# A minibinder against a PRC-barrel domain

An exposed valine sits on a strand of our target, a bacterial PRC-barrel domain-containing protein. Around it lie isoleucines, a leucine and loops bearing aspartates. What should a 68-residue helical minibinder offer such a surface?

Target sequence: MIASREHNGKSLISIIDGKDLGEIKGLYLDLDMRHVAGVFTGTEGLINRKALAVSRSDVNVMGIDAWLVSGSDVIHPLEEIPESSLFIPVSDLHGREIQTEGGTKLCVVDDVLIDNDGHVLGFALGKVFAQGPLAERKAIARDAITDLGSREKPMTANLSQAESLSIQTI

Starting binder: MKKTLEERFEEAIKLLEELALENPEFKELEKQLRKVYKNSDDEKIKEIVIRTFLSKVEEYREKKKEKQ

Backbone model:
Amino acid sequence: MIASREHNGKSLISIIDGKDLGEIKGLYLDLDMRHVAGVFTGTEGLINRKALAVSRSDVNVMGIDAWLVSGSDVIHPLEEIPESSLFIPVSDLHGREIQTEGGTKLCVVDDVLIDNDGHVLGFALGKVFAQGPLAERKAIARDAITDLGSREKPMTANLSQAESLSIQTI
Amino acid sequence: MKKTLEERFEEAIKLLEELALENPEFKELEKQLRKVYKNSDDEKIKEIVIRTFLSKVEEYREKKKEKQ
Repeated sequence: MIASREHNGKSLISIIDGKDLGEIKGLYLDLDMRHVAGVFTGTEGLINRKALAVSRSDVNVMGIDAWLVSGSDVIHPLEEIPESSLFIPVSDLHGREIQTEGGTKLCVVDDVLIDNDGHVLGFALGKVFAQGPLAERKAIARDAITDLGSREKPMTANLSQAESLSIQTI
Repeated sequence: MKKTLEERFEEAIKLLEELALENPEFKELEKQLRKVYKNSDDEKIKEIVIRTFLSKVEEYREKKKEKQ
């Protein structure tokens, strides 16, 4: 289990020819925030800069030093990846508040915690408003989240699960 | 004396072959390691790739210990 930003800077290596195609610069999640859905690799263009991405379906191995991808032509403008309309950039989650089902502020998301196979385990926390297990642990399990919110709406967590569920490390 | 790059490659292949007997996903990883090693002409890339697959072996072994 590591924070998603710790993957930043890892090389993307083609299994076809061994070429280093670029670096991880961020991650995308699926809409349910359960899996890595893609990799942000940079931007192209001068005026209307477009995100460049690799679909998760082209990632063969998520390695400690590098990720291995299925070919040398897997990096595309984000809009050319058909499933990308369902991607959520991890960067959109930084600063998102988490509240109880009753509306009480609990904490703020800092990053996403991901296992070595691209499963979302939960969220690393930047600020925790209440004393207790969350403030000590600075993490909340994905399974404690009952509503994912949006850029303008907080996540909602079940308080009992938020305090009691542990995030399993590998 | 340090092991050569080829010696480390062969050791990684042997480990993947052994693990494939109990978990078929390691057969696919073996095929991928062979392919990228054969097709790369950059020794630094080959080194990174070998380390990547060996790390996946260690991850599997640690998960297996935690279940026992």

Every structure and outcome here is computed, with nothing measured at the bench. Each mutant is made from the template, the best design so far, and changes are always to the binder.

## Helix 3 and its surroundings

Binder Ile45 rests on target Ile13 and Gly18, and Ser55 on target Ile64. If we make Ile45Val + Ser55Gly, do we lose affinity?

Prediction: no, affinity is about the same, and the template stays. Valine keeps both partners, while glycine lets go of Ile64, suggesting that this contact is dispensable.

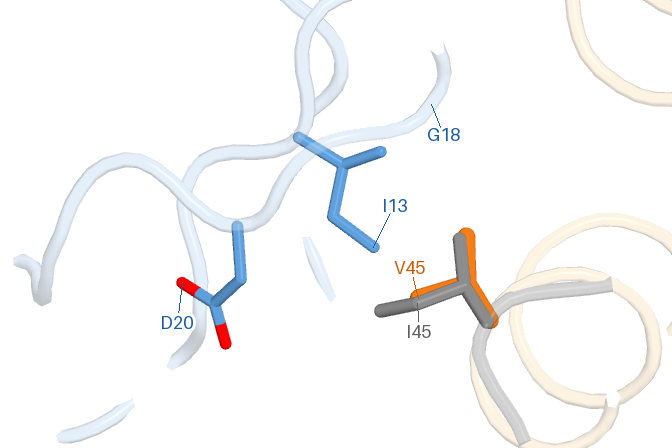
Ile45Val beside target Ile13, Gly18 and Asp20, with the old side chain gray, the new one orange and target residues blue. Here and below, any dashes link polar atoms that lie close in one sampled model; some don't hold up in repeat predictions, and the text doesn't count them.

Binder Thr52 touches target Leu68, and Phe53 covers target Val61 and Leu68. Is Thr52Asp + Phe53His a poorer binder than the template?

Prediction: yes, far poorer. Asp52 hydrogen-bonds to the target backbone from Ile64 to Ala66 but sits near negatively charged Asp65, and His53 only grazes the old partners. Repulsion and lost hydrophobic packing may both contribute.

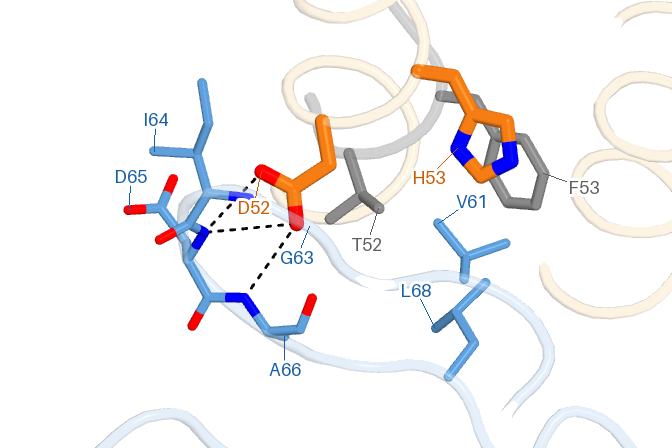
Thr52Asp + Phe53His among target Val61, Asp65 and Leu68.

Like Phe53, binder Lys56 touches target Val61; it also bonds to the Met62 and Asn116 backbone and pairs with Asp117. Binder Glu59 hydrogen-bonds to Asn116, while Glu66 has no steady partner. Would Phe53Pro + Lys56Glu + Glu59Asp + Glu66Asn disrupt binding?

Prediction: yes, severely. Pro53 loses contact, Glu56 loses lysine's bonds, and Asp59 lies near the like charge of target Asp117. Proline may also distort the helix.

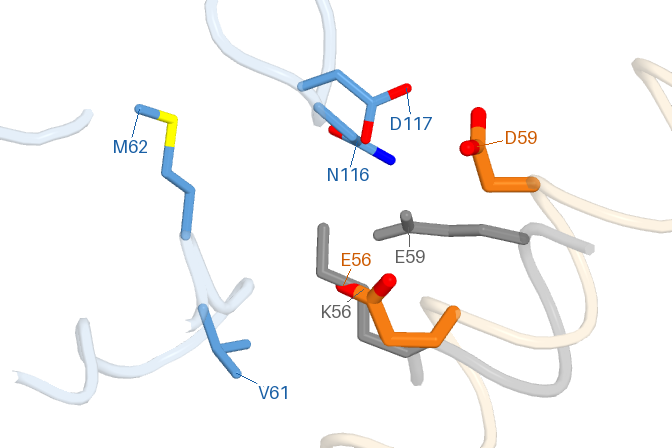
Lys56Glu + Glu59Asp with target Val61, Met62, Asn116 and Asp117.

Binder Lys27, on helix 2, makes no lasting target contact. Is Lys27Ala worth synthesizing for tighter binding?

Prediction: probably not; binding looks unchanged. Alanine finds no partner either, as expected away from the interface.

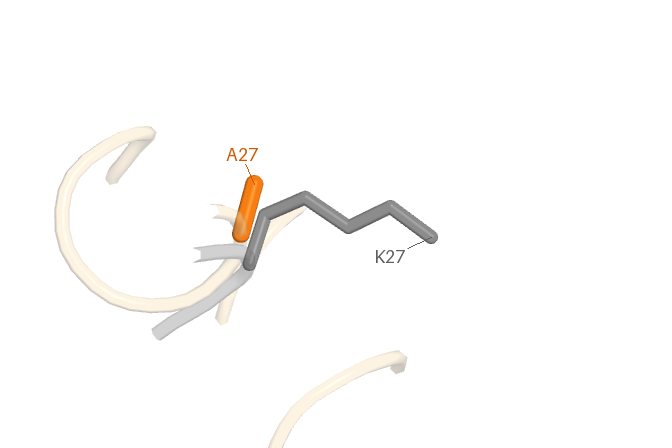
Lys27Ala, with no target residue near enough to draw.

Binder Arg51 forms a salt bridge with target Asp65. Is Arg51Met a better binder than the template?

Prediction: no, a poorer one. Methionine is long but uncharged and merely brushes Asp65, so the missing bridge is the likely cost.

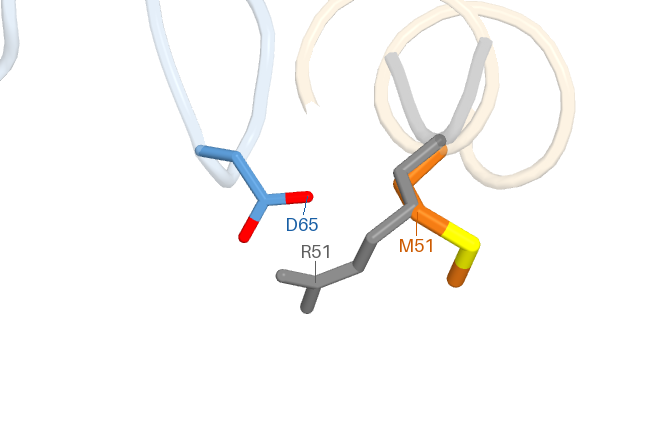
Arg51Met beside target Asp65.

## The strand around target Val61

Binder Gln32, on helix 2, lies against target Asn60. If we make Gln32Met, do we lose affinity?

Prediction: no, we gain it, and this mutant becomes the template. Met32 keeps Asn60 and adds target Ile15 and Val61. A flexible, nonpolar chain probably suits these hydrophobic neighbors better than an amide does.

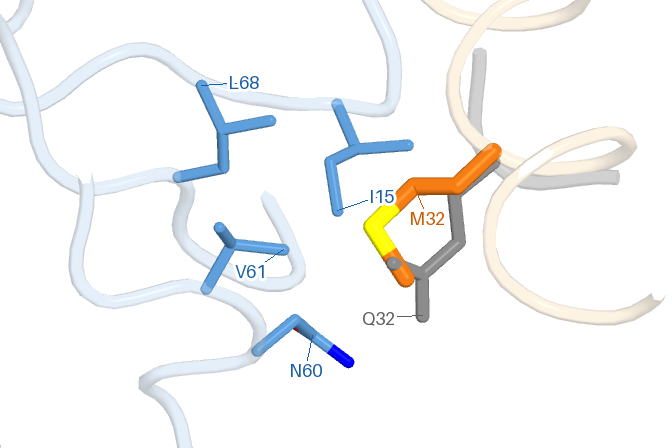
Gln32Met among target Ile15, Asn60, Val61 and Leu68.

Binder Thr52 now skims target Val61, Gly63 and Ala66, while Glu59 still bonds to target Asn116. Is Thr52Val + Glu59Tyr a poorer binder?

Prediction: no, a better one, and both changes enter the template. Val52 settles against Gly63, and Tyr59 trades the hydrogen bond for packing that spans target Asn116 and Ile170. Either added nonpolar contact could explain the gain.

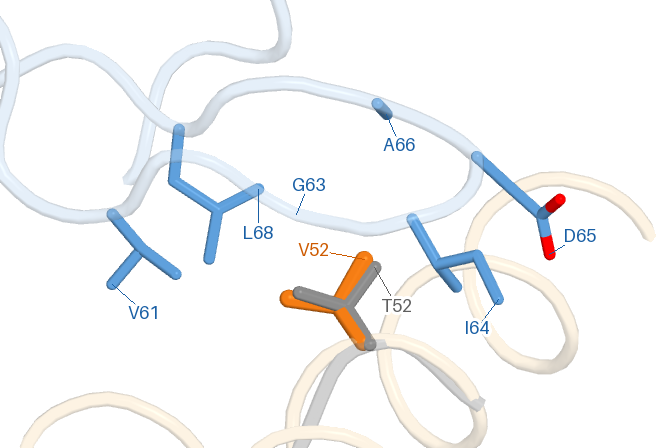
Thr52Val near target Val61, Gly63 and Ala66.

## The flanking loops

Binder Asn39 touches target Ile16 and Asp17, hydrogen-bonding to the Ile16 backbone. Would Asn39Lys disrupt binding?

Prediction: no, binding looks undisturbed, and the template stays. Lysine keeps both neighbors without the hydrogen bond; perhaps its positive charge near Asp17 compensates.

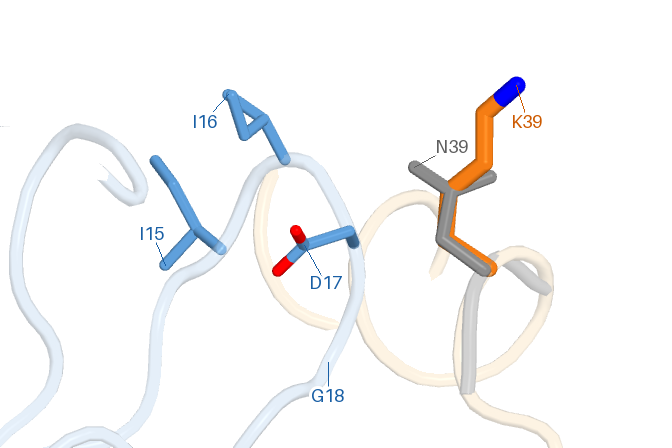
Asn39Lys beside target Ile16 and Asp17.

Binder Leu29 grazes target Val61, Asn39 bonds to target Ile16, Tyr59 lies on target Asn116 and Ile170, and Lys63 currently has no steady partner. Is Leu29Tyr + Asn39Lys + Tyr59Glu + Lys63Arg worth making for tighter binding?

Prediction: yes, likely so, and all four changes carry forward. Tyr29 packs against Val61, Lys39 behaves as before, and Glu59 regains its bond to Asn116. Arg63 forms a salt bridge with target Asp117 and rests on Ile170, bonding to its backbone. Tyr29 and Arg63 are plausible contributors, though neither is tested alone.

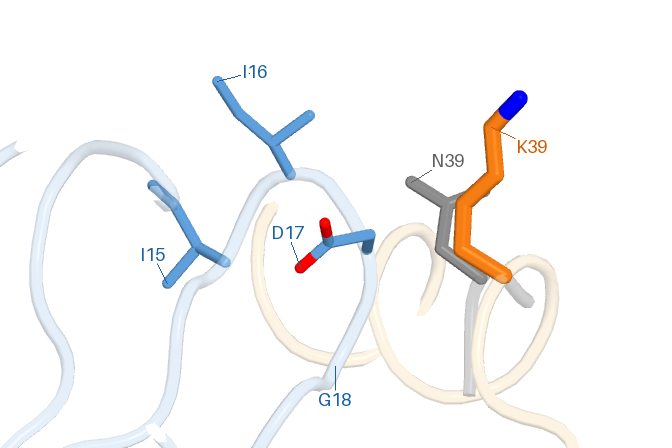
Asn39Lys against the target loop from Ile15 to Gly18.

## The hydrophobic center and its edges

Ser40, in a binder loop, hardly reaches target Asp17 and Gly18, while Phe53 sits on target Val61 and Leu68. Does Ser40Thr + Phe53Ser bind better than the template?

Prediction: no, far worse. Thr40 gains a hydrogen bond to the Gly18 backbone, but Ser53 loses contact and binder Val49 loses its packing too. The hydrophobic loss probably outweighs the new bond.

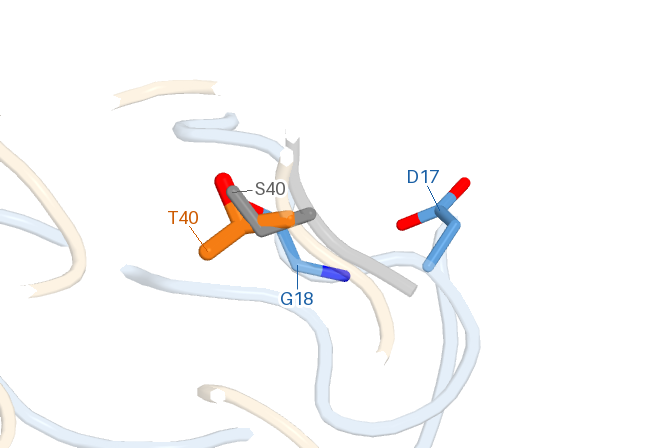
Ser40Thr beside target Asp17 and Gly18.

In this template, binder Met32 contacts target Asn60 and Val61. If we make Met32Asn, do we lose affinity?

Prediction: yes, it falls sharply. Asn32 leaves both partners and only brushes target Ile15. It seems too short and polar for this patch.

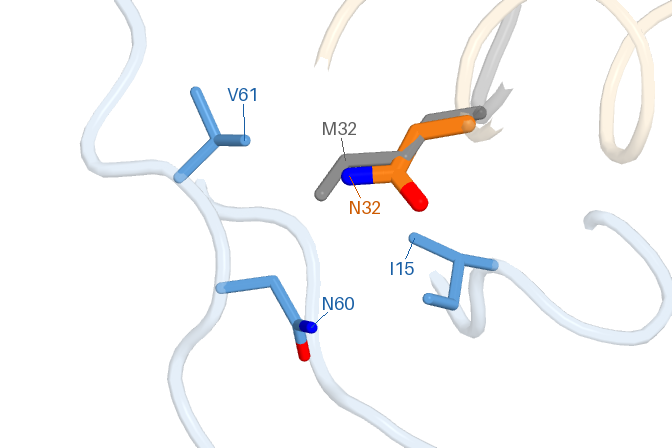
Met32Asn with target Ile15, Asn60 and Val61.

Binder Tyr29 touches target Val61, Arg51 pairs with target Asp65, Val52 meets target Gly63, and Phe53 covers Val61 and Leu68. Is Tyr29Phe + Arg51Tyr + Val52Ile + Phe53Leu a poorer binder?

Prediction: yes, much poorer. No reliable bound arrangement emerges, so contacts cannot explain why, although removing arginine's charge was unfavorable before.

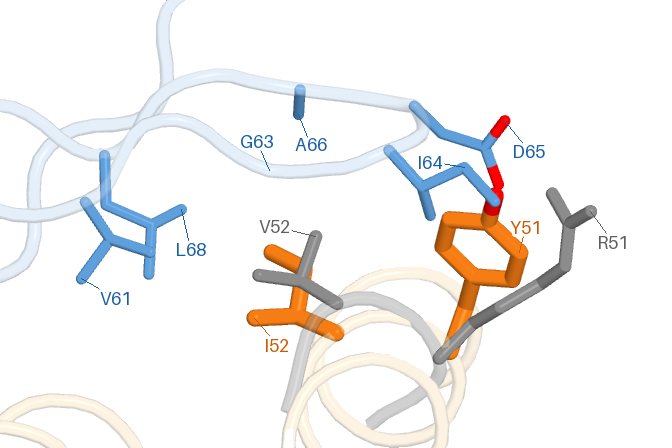
Val52Ile + Arg51Tyr, overlaid on the template's pose, near target Gly63 and Asp65.

Binder Met32 lies across target Asn60 and Val61, and Ser55 against target Ile64. Would Met32Phe + Ser55Ala disrupt binding?

Prediction: yes, binding weakens. Both positions keep their partners and Phe32 adds target Ile15, so local contacts offer no explanation. The cost may lie at target Asp117, which loses its bridge to binder Arg63 and now has binder Glu25 nearby.

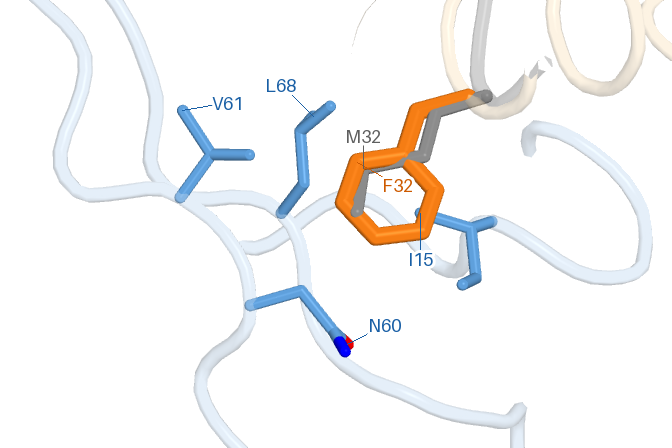
Met32Phe among target Ile15, Asn60, Val61 and Leu68.

Take binder Met32 again, on target Asn60 and Val61, with Lys39, on target Ile16 and Asp17. Is Met32Ala + Lys39Arg worth synthesizing for tighter binding?

Prediction: no, it probably binds worse. Arg39 hydrogen-bonds to the Ile16 backbone, but Ala32 touches only target Ile15. Losing methionine's reach is a likely cause.

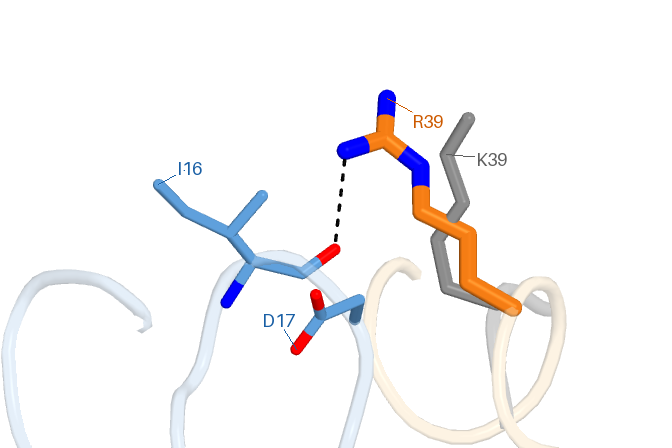
Lys39Arg beside target Ile16 and Asp17.

Binder Lys35 leans on target Ile16, and Phe53 on target Val61 and Leu68. Is Lys35Arg + Phe53Met a better binder than the template?

Prediction: no, a far poorer one, with no dependable placement on the target. Methionine may be a poor substitute for the flat ring, but the two changes cannot be separated.

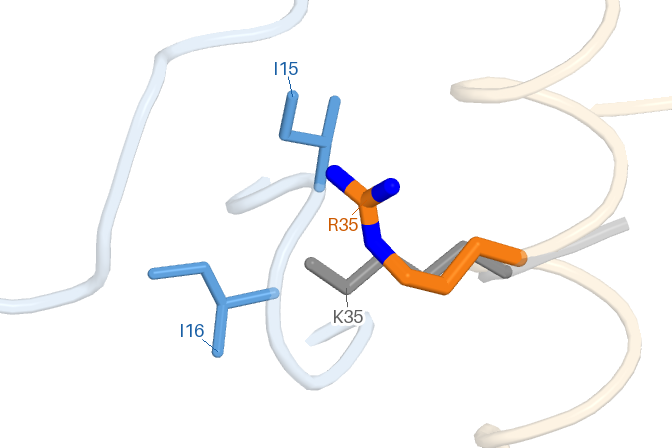
Lys35Arg, superimposed on the template's pose, beside target Ile15 and Ile16.

## Across both contact helices

Binder Met32 meets target Asn60 and Val61, Ser40 skims target Asp17 and Gly18, Val52 touches target Gly63, and Glu59 bonds to target Asn116. If we make Met32Ile + Ser40Tyr + Val52Lys + Glu59Gln, do we lose affinity?

Prediction: yes, a great deal. The complex is too uncertain to read contacts from. Lysine's charge in the largely nonpolar surroundings of position 52 is one possible cause.

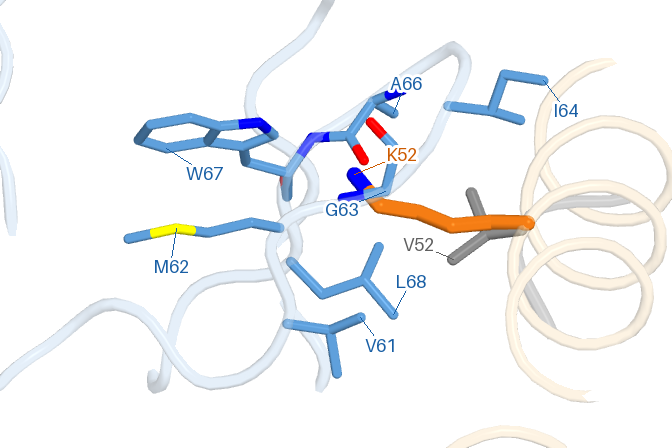
Val52Lys, placed in the template's pose, near target Val61, Gly63, Ala66 and Leu68.

Binder Val36 and Ser55 touch target Ile15 and Ile64, respectively. Lys56 engages target Val61, Met62 and Asn116, and Arg63 engages target Asp117 and Ile170. Is Val36His + Ser55Trp + Lys56Gln + Arg63Leu a poorer binder?

Prediction: yes, by a wide margin, and its position on the target is unresolved. Added bulk or the removal of positive charges could be responsible.

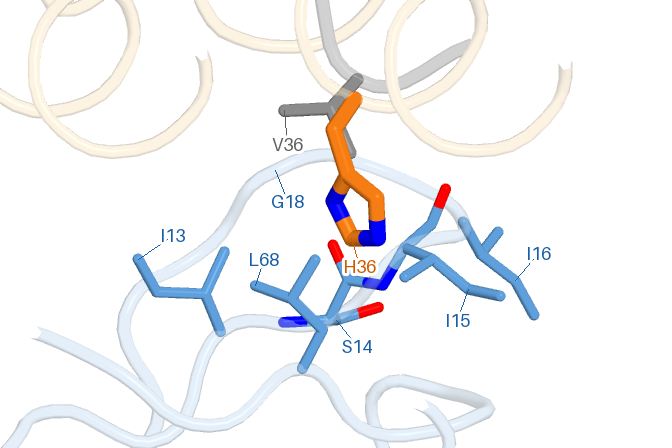
Val36His, overlaid on the template's pose, near target Ile13, Ile15 and Ile16.

Binder Val36 sits on target Ile15, Lys39 on target Ile16 and Asp17, and Phe53 on target Val61 and Leu68, while Arg51 pairs with target Asp65. Would Val36Glu + Lys39Leu + Arg51Leu + Phe53Tyr disrupt binding?

Prediction: yes, severely. Without a trustworthy complex, we can only suspect that polar groups on hydrophobic patches compound the loss of the salt bridge.

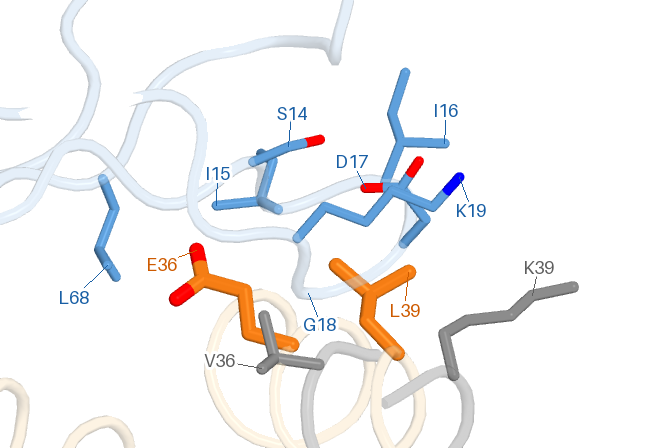
Val36Glu + Lys39Leu, set in the template's pose, beside target Ile15, Ile16 and Asp17.

## The whole interface

The best design is the starting binder with Leu29Tyr + Gln32Met + Asn39Lys + Thr52Val + Lys63Arg, position 59 having returned to glutamate. It is predicted to bind far better than the start, through a confidently modelled interface.

Final binder: MKKTLEERFEEAIKLLEELALENPEFKEYEKMLRKVYKKSDDEKIKEIVIRVFLSKVEEYRERKKEKQ

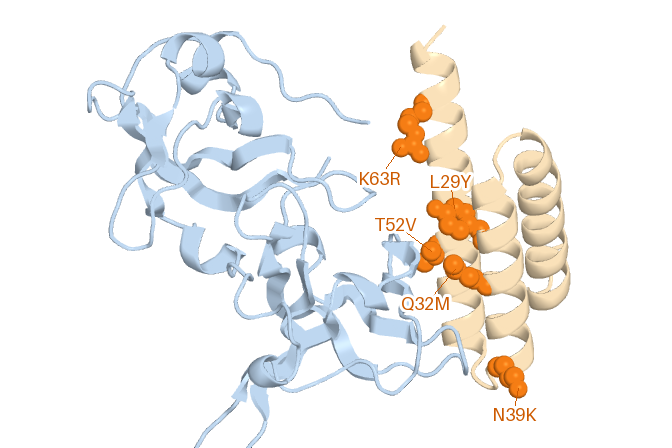
The final complex, with the target pale blue, the binder pale orange and side chains that differ from the start as orange spheres.

So what does this target want? The predictions favor hydrophobic cover for its exposed valine, Val61, and nearby Leu68: a long, flexible methionine at binder position 32 and phenylalanine at 53, accompanied by Tyr29. Every mutant replacing Phe53 fares far worse, though each carries other changes too. Binder Val36, Ile45, Val49 and Val52 extend the nonpolar face over target Ile13, Ile15 and Gly63.

At the rim, the favored design offers positive charges and hydrogen bonds: Arg51 for target Asp65, Arg63 for target Asp117 and Ile170, Lys56 for the target backbone, and Glu59 for target Asn116. Of these, only Arg51 is tested alone. Binder positions 27, 39, 45 and 55 show some latitude.

The predictions argue against short or polar side chains at 32, replacing Phe53 and removing the charge at 51. More tentatively, they discourage charges at 36 or 52 and added negative charge beside the target's aspartates.